Mutating a helical minibinder against an anti-sigma factor antagonist

The target was an anti-sigma factor antagonist from an Acidobacteriota bacterium. Its binding site was a mostly helical surface that ran from a cluster of serines across a hydrophobic patch, with arginines at its edges.

Target sequence: MGLQISIRESADVTILDLQGKATIGVDGDLLSVQLKKLVAKGVRKLLLNLEDVTQLDSSGISAVVGTYVSLSRQGGSLKLLCPGGRVHDVLRVIRLADFIPTFENETQALASFRPQGYAAKP

Starting binder, 84 residues: PSEILEELEERAERVMEEEEDGNKALRKIIDLFMEYFDRLEKLKERGENIEEIERLEDEMEKMLSRYMRKVIERILEQEEEKEQ

Backbone model:
């Protein structure tokens, strides 16, 4: 019972659907390896879907932050989809949203990757 | 060079020692590592020692992971203390 990772694409945004536990050990290593592979392949707009993640510890969070740093170095963007629940509460406690835009709704998250300038949305 | 890794580690340890607030420490650690990654990227643009610089980037990524775990654990411990 570990971490499952699925990859989707919407336009030029890569979506990583995580299910299960992103915790220390094999599951945390799996997440880190997959994230590094995507960045190495040239992924620059990454949406990490945490909806079905049941547990996220310091190792899993470290993998997320490391990816944020790596994408930032290359002019890319990491964003999180976290509709609520325990994982959302953990992200709030560590104030990760101060660094990594976090959304509760996939449509809003995907729209945020589009260039809109500074004009308000209709 | 390896001196840049020693300098980075010394500065990261100082952040961990001096910044008691885990959330502030998290921000400072991220900013610190971004500063050093930028320095390495500028060195790569000169075209010198690219293999060594890439090795340093790998070591810095491992170091970042270690400090991130420490800082996140500190944040979570501090939140547990507040709940008492």
């Amino acid at each position: 019972m570990g971490l499952q990772i699925s990859i989707r694409e919407s336009a030029d945004v890569t979506i990583l659907d995580l299910q299960g536990k992103a915790t220390i050990g094999v599951d945390g290593d799996l997440l880190s390896v997959q994230l590094k592979k995507l960045v190495a392949k040239g992924v620059r707009k990454l949406l990490l879907n945490l909806e079905d993640v049941t547990q996220l510890d310091s190792s899993g969070i470290s993998a997320v932050v490391g990816t944020y740093v790596s994408l930032s170095r290359q002019g890319g963007s990491l964003k999180l989809l976290c509709p609520g629940g325990r994982v959302h509460d953990v992200l709030r406690v560590i104030r990760l949203a101060d660094f990594i835009p976090t959304f509760e709704n996939e449509t809003q998250a995907l729209a945020s990757f589009r260039p809109q300038g500074y004009a308000a949305k209709p | 060079p390896s001196e840049i890794l020693e300098e980075l580690e010394e500065r990261a340890e100082r952040v961990m020692e001096e910044e008691e607030d885990g959330n502030k420490a998290l921000r400072k650690i991220i900013d610190l590592f971004m500063e050093y990654f930028d320095r390495l990227e500028k060195l790569k643009e000169r075209g010198e020692n690219i293999e060594e610089i890439e090795r340093l980037e790998d070591e810095m990524e491992k170091m970042l992971s270690r400090y991130m775990r420490k800082v996140i654990e500190r944040i979570l411990e501090q939140e547990e203390e507040k709940e008492q």

The binder met this site with its second and third helices. On helix 2, L26, R27 and I30 lay against target F99, while M34 and F37 covered target V69 and R73. Helix 3 ran past target S58 and S62 and ended near target V93 and I94. All structures and binding outcomes here were computed, and none was measured. Every mutation was in the binder, and each mutant was built on the best design up to that point, called the working design.

The first mutant was E10R/D38M/S65H. Binder E10 and D38 had no steady target contact, whereas S65 hydrogen-bonded to target S62, including its backbone. This variant was predicted to bind more weakly than the starting design. H65 rested on target S62 without those bonds, M38 reached target R73, and binder E61 lost its salt bridge to that arginine. The lost polar contacts may have outweighed the added packing.

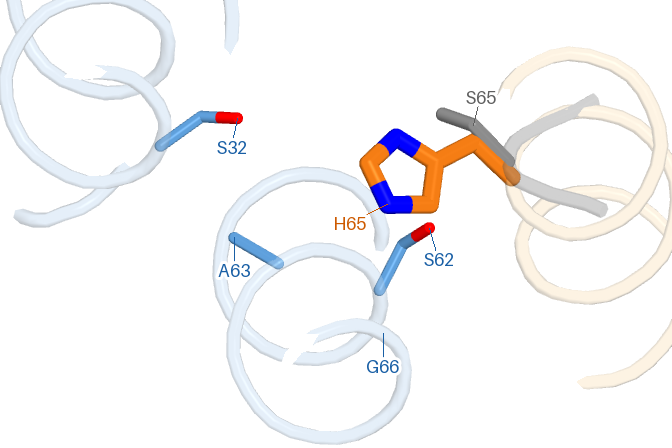
S65H near target S32, S62, A63 and G66, with the old side chain in gray, the new one in orange and target residues in blue. Each close-up shows one of several predicted models, with close polar atoms joined by dashes; the text follows the consensus of the predictions, so the two can differ.

In M34Y/E41D, the methionine being replaced had packed on target V69 and R73, and the glutamate had made no regular contact. The result was likely a far poorer binder than the working design. No reliable pose emerged, so contacts could not explain the loss or assign it to either mutation.

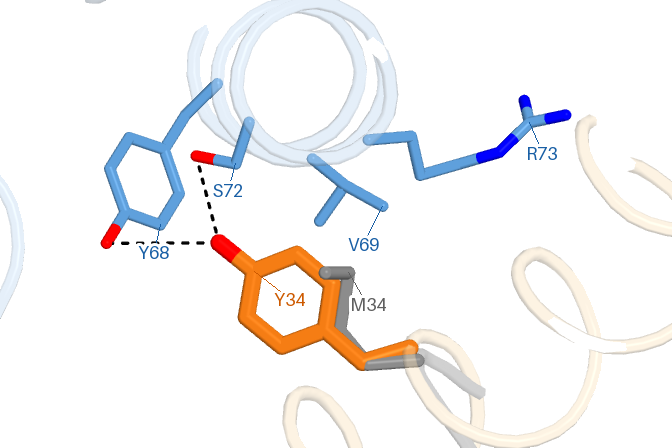
M34Y with target Y68, V69, S72 and R73.

E41D/E57M/E77R changed three glutamates, of which only E57 had engaged the target, through a salt bridge to R73. Predicted binding improved, and this became the working design. D41 now supplied a salt bridge to target R73, M57 packed against the same residue, and R77 made no steady contact. Arginine has a charged tip on a hydrocarbon stem, so an acid and a flexible nonpolar neighbor plausibly suited it, although no single mutation could be credited.

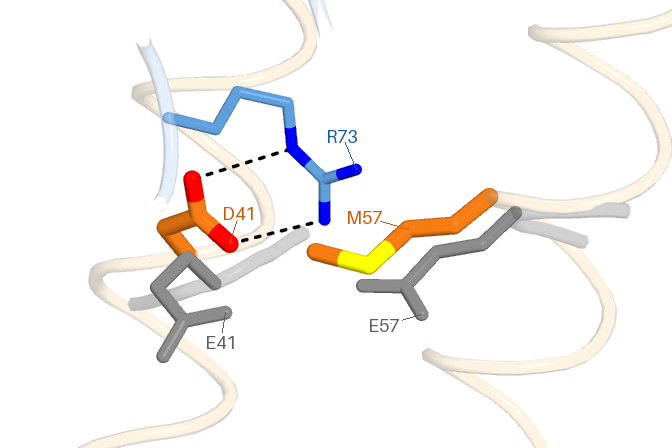
E57M and E41D beside target R73.

F37R/R69L replaced a ring that lay on target V69 and R73 and an arginine that touched target S58. In the predictions, this binder fell far short of the working design and had no dependable pose. Placing a positive charge near target R73 may have repelled it, but the leucine's share was unknown.

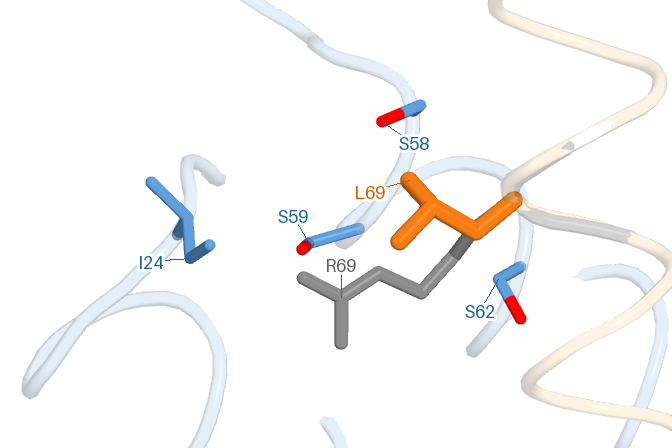
R69L, laid onto the earlier design's pose, with target I24, S58, S59 and S62.

Next came N23H/D38M. Binder N23 had hydrogen-bonded to the backbone of target V93 and I94 and leaned on R95, while D38 had no lasting contact. The variant was predicted to bind more tightly and was carried forward. H23 kept the bond to target V93 and packed on both I94 and R95. A histidine ring offers a flat surface as well as hydrogen bonding, which may have suited this junction of helix and loop. M38 made no steady contact, but an indirect contribution could not be excluded.

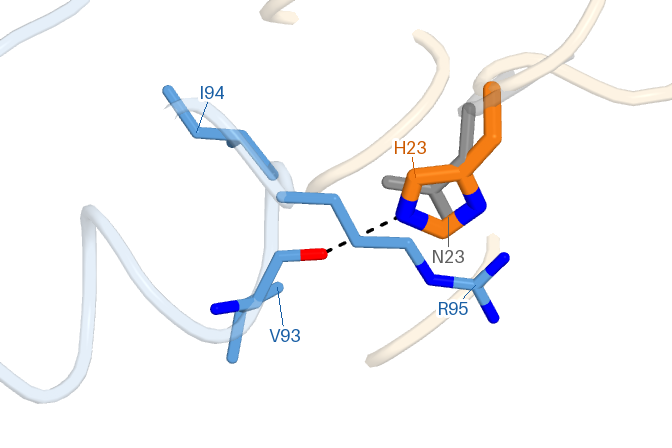
N23H against target V93, I94 and R95.

M34I/D41W/R69H altered three binder contacts: M34 on target V69, D41 paired with target R73, and R69 on target S58 and S59. It was likely a much poorer binder than the working design, and no trustworthy pose was found. Tryptophan could not have replaced the aspartate's charge, though either of the other mutations might also have disturbed the fit.

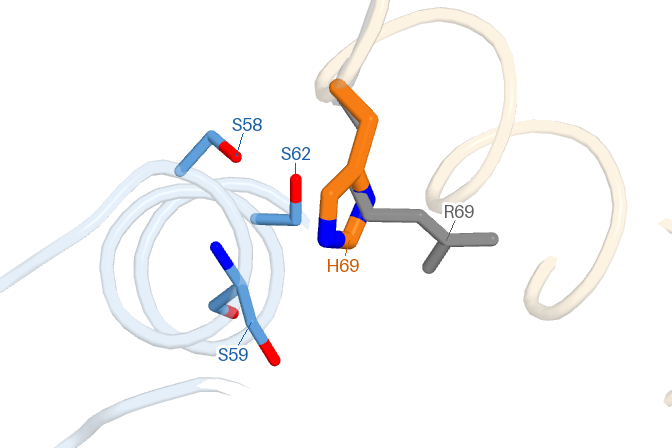
R69H with target S58, S59 and S62.

In L26W/M68H/R69L, binder L26 had touched target F99, M68 had covered target S62 and V65, and R69 had lain along target S58 and S59. Modelled binding deteriorated sharply, and the complex could not be placed with confidence. A bulky tryptophan and a polar histidine might each have fitted the hydrophobic patch badly. R69L had now appeared in two heavy losses, but never alone.

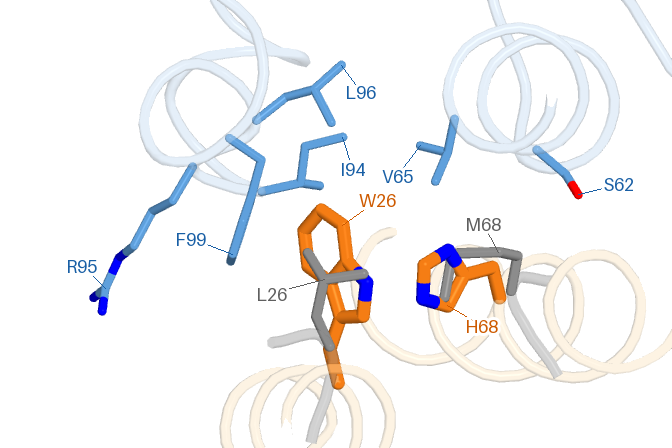
L26W and M68H with target S62, V65, I94, R95, L96 and F99.

L26K/M34F exchanged the binder's leucine on target F99 and its methionine on target V69. This mutant was computed to underperform the working design by a wide margin. K26 still touched target F99 and added a hydrogen bond to the I94 backbone, while F34 spread over target Y68, V69 and S72. The extra contacts did not explain the result. Partly burying a charge beside target F99 may have been costly, as may the rigid ring at binder position 34.

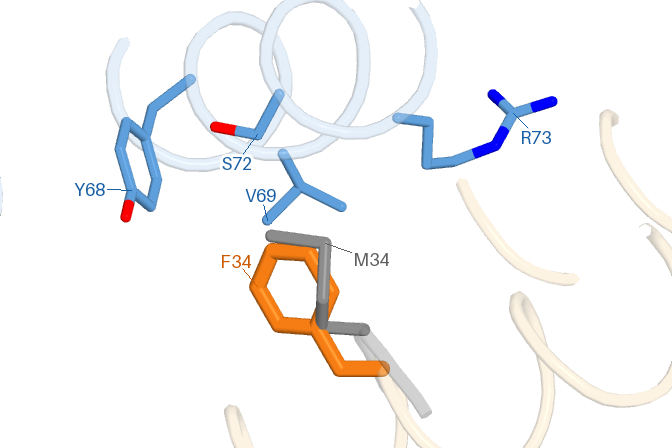
M34F against target Y68, V69, S72 and R73.

F37G/R69M removed the ring that had packed on target V69 and R73 and replaced the arginine lying on target S58 and S59. It was predicted to be the tighter binder and became the working design. G37 only grazed target R73, and M69 kept both serine contacts. Binder M34 now reached target Y68, S72 and R73 as well as V69. Removing the ring may have let helix 2 settle closer, and methionine may have offered arginine's reach without the cost of burying a charge. The two effects were not separated.

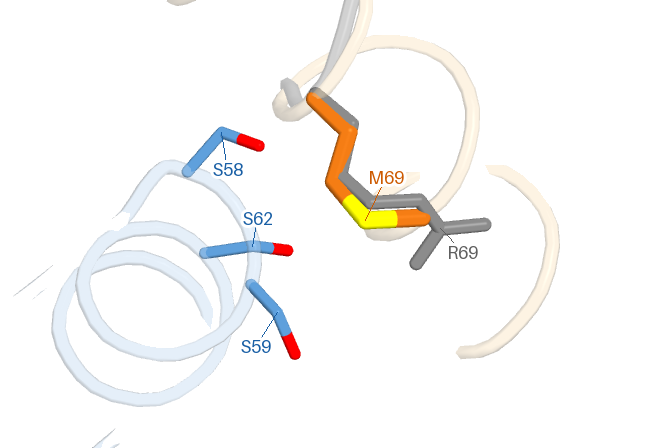
R69M beside target S58, S59 and S62.

M34Y/M68F put rings in place of two methionines: binder M34, on target Y68, V69, S72 and R73, and binder M68, on target S62 and V65. This was likely a poorer binder than the working design. F68 kept its partners, but Y34 held only target S72 and R73. Binder M38 gained target R73, while L64 left target V69 and S65 lost its bond to the target S62 backbone. One or both rings may have shifted the helices.

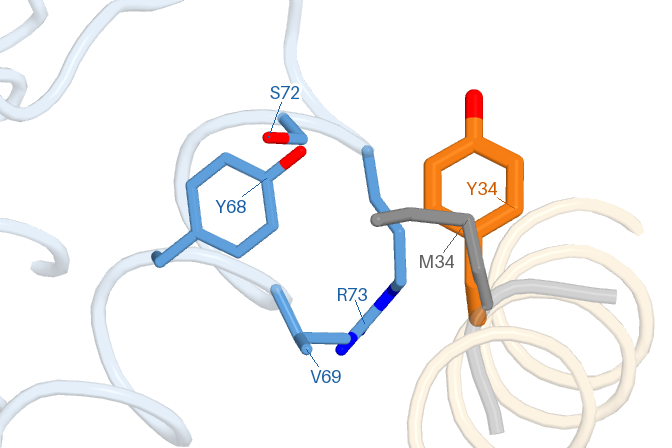
M34Y with target Y68, V69, S72 and R73.

S65H/M68F changed the serine that hydrogen-bonded to target S62 and the methionine that lay on target S62 and V65. Predicted binding declined. Yet H65 kept the hydrogen bonds this time and also touched target S59, F68 extended to target G66 and V69, and binder D58 paired with target K36. Only binder M69's contact with target S58 was lost. The contacts therefore gave little explanation, though two larger side chains may have crowded the target helix.

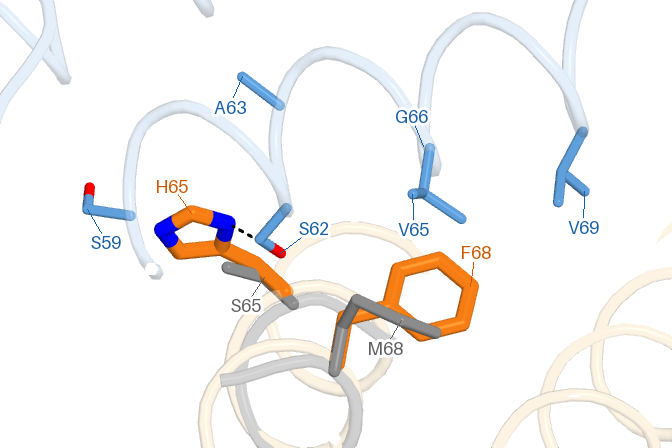
M68F and S65H against target S59, S62, A63, V65, G66 and V69.

R27K/D41N/E61F involved three salt bridges: binder R27 to target D98, D41 to target R73, and E61 to target K36. R27 had also packed on target F99. The binder bearing these mutations performed far below the working design in the models. All three bridges disappeared, with K27 keeping only target F99, and N41 and F61 merely brushing target R73. Binder H23 gained a hydrogen bond to target R95, but K82 came close to that like charge, and contacts from M34, L64 and S65 were lost. Removing so much charge pairing probably loosened the whole interface.

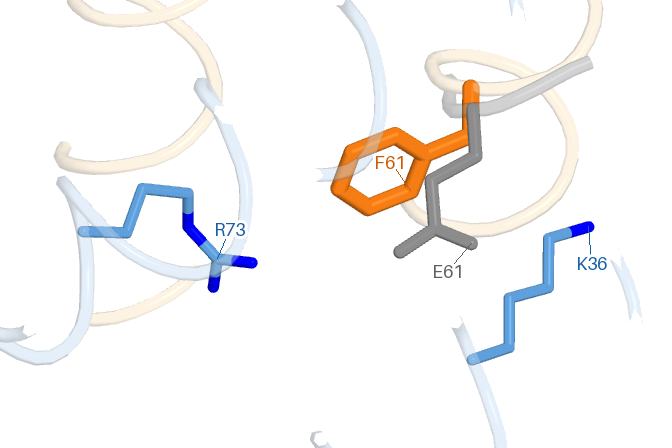
E61F with target K36 and R73.

E13R/M34Y combined a change at binder E13, which had no steady target contact, with replacement of the methionine spanning target Y68, V69, S72 and R73. The variant and the working design were predicted to bind about equally, and the working design was kept. R13 made no steady contact, Y34 lay on target S72 and R73, and binder M38, L64 and S65 changed contacts just as in M34Y/M68F. That pointed to M68F as the likelier cost in that pair. Tyrosine seemed tolerable here despite the heavy loss with M34Y/E41D, perhaps because binder F37 no longer stood next to it.

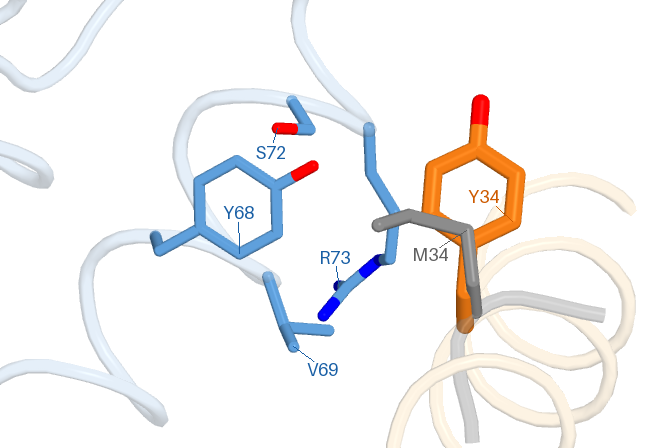
M34Y near target Y68, V69, S72 and R73.

In R27K/I75Y, the arginine had paired with target D98 and packed on F99, and the isoleucine had rested on target I94. The mutant was likely a weaker binder than the working design. K27 again lacked the salt bridge. Y75 packed on target I94 and hydrogen-bonded to its backbone and to R95, while binder H23 moved from target V93 and I94 toward D98 and F99. Lysine may have been too short for the bridge, and tyrosine may have displaced the histidine.

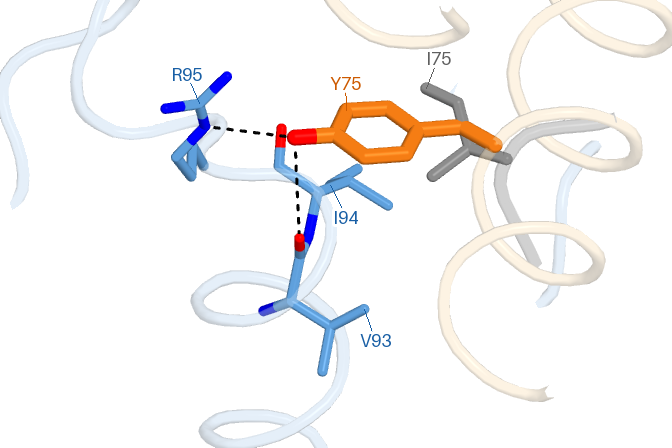
I75Y against target V93, I94 and R95.

E73M/E79D changed two glutamates on helix 3. Binder E73 had packed on and hydrogen-bonded to target S58, and E79 had touched target V93. Computed binding worsened. D79 still reached target V93 and binder D58 gained a salt bridge to target K36, but M73 made no steady contact. The simplest inference was that the target's serine hydroxyl had lost a useful partner.

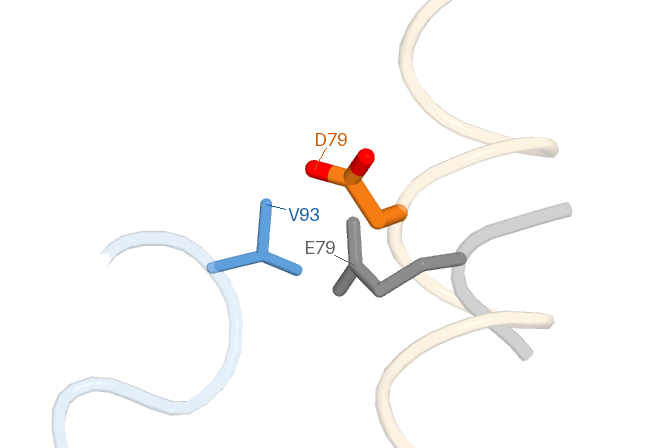
E79D beside target V93.

M34F/D41E replaced the methionine across target Y68, V69, S72 and R73 and lengthened the acid paired with target R73. This binder was expected to underperform the working design. E41 kept the bridge and added packing, and binder M38 and E61 also engaged target R73, but F34 no longer touched target Y68 or V69. More contact with the arginine apparently did not make up for less cover on the hydrophobic patch, although M34Y had given up the same two contacts without a net loss.

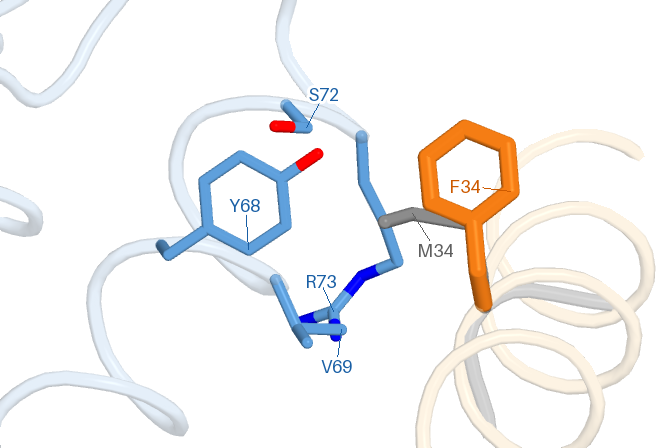
M34F with target Y68, V69, S72 and R73.

In D41Y/M68L, the aspartate had formed a salt bridge with target R73 and the methionine had packed on target S62 and V65. The variant was predicted to bind far more weakly. Y41 lay against target Q74 instead, binder M38 touched target R73, and L68 kept the methionine's partners. The missing salt bridge was the likelier cause, since every mutant without an acid at binder position 41 had lost heavily, though always alongside other mutations.

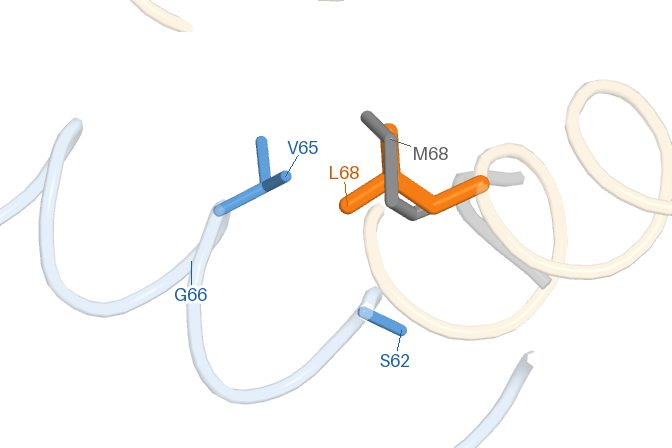
M68L against target S62, V65 and G66.

The best design overall was the one reached with F37G/R69M, carrying N23H/F37G/D38M/E41D/E57M/R69M/E77R relative to the start. It was predicted to bind far better than the starting design, and its interface was modelled with confidence.

Final binder: PSEILEELEERAERVMEEEEDGHKALRKIIDLFMEYGMRLDKLKERGENIEEIERLMDEMEKMLSRYMMKVIERILRQEEEKEQ

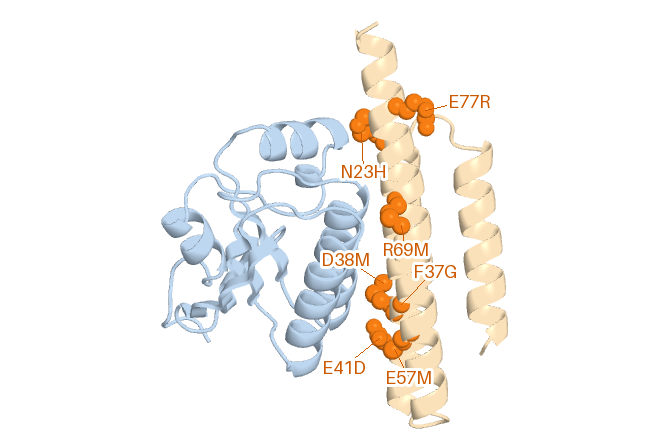
The final complex, with the target in pale blue, the binder in pale orange and side chains that differ from the start as orange spheres.

For this target, the predictions favored aliphatic side chains over the hydrophobic patch: binder L26 and I30 on target F99, M68 on target V65, M34 and L64 on target V69, and I72 and I75 on target I61 and I94, respectively. Methionine at binder position 34 did well alongside glycine at 37 and methionine at 69. At the rim they favored complementary charges, with binder D41 facing target R73, E61 facing target K36, and R27 facing target D98. The best design also kept hydrogen bonds from binder S65 to target S62, E73 to target S58, and H23 to the target V93 backbone.

The predictions disfavored mutants that gave up those salt bridges, put a positive charge at binder position 26 or 37, or placed rings at 65, 68 or 75. Because mutations came in groups, these preferences were inferences, but added contacts repeatedly failed to bring better predicted binding.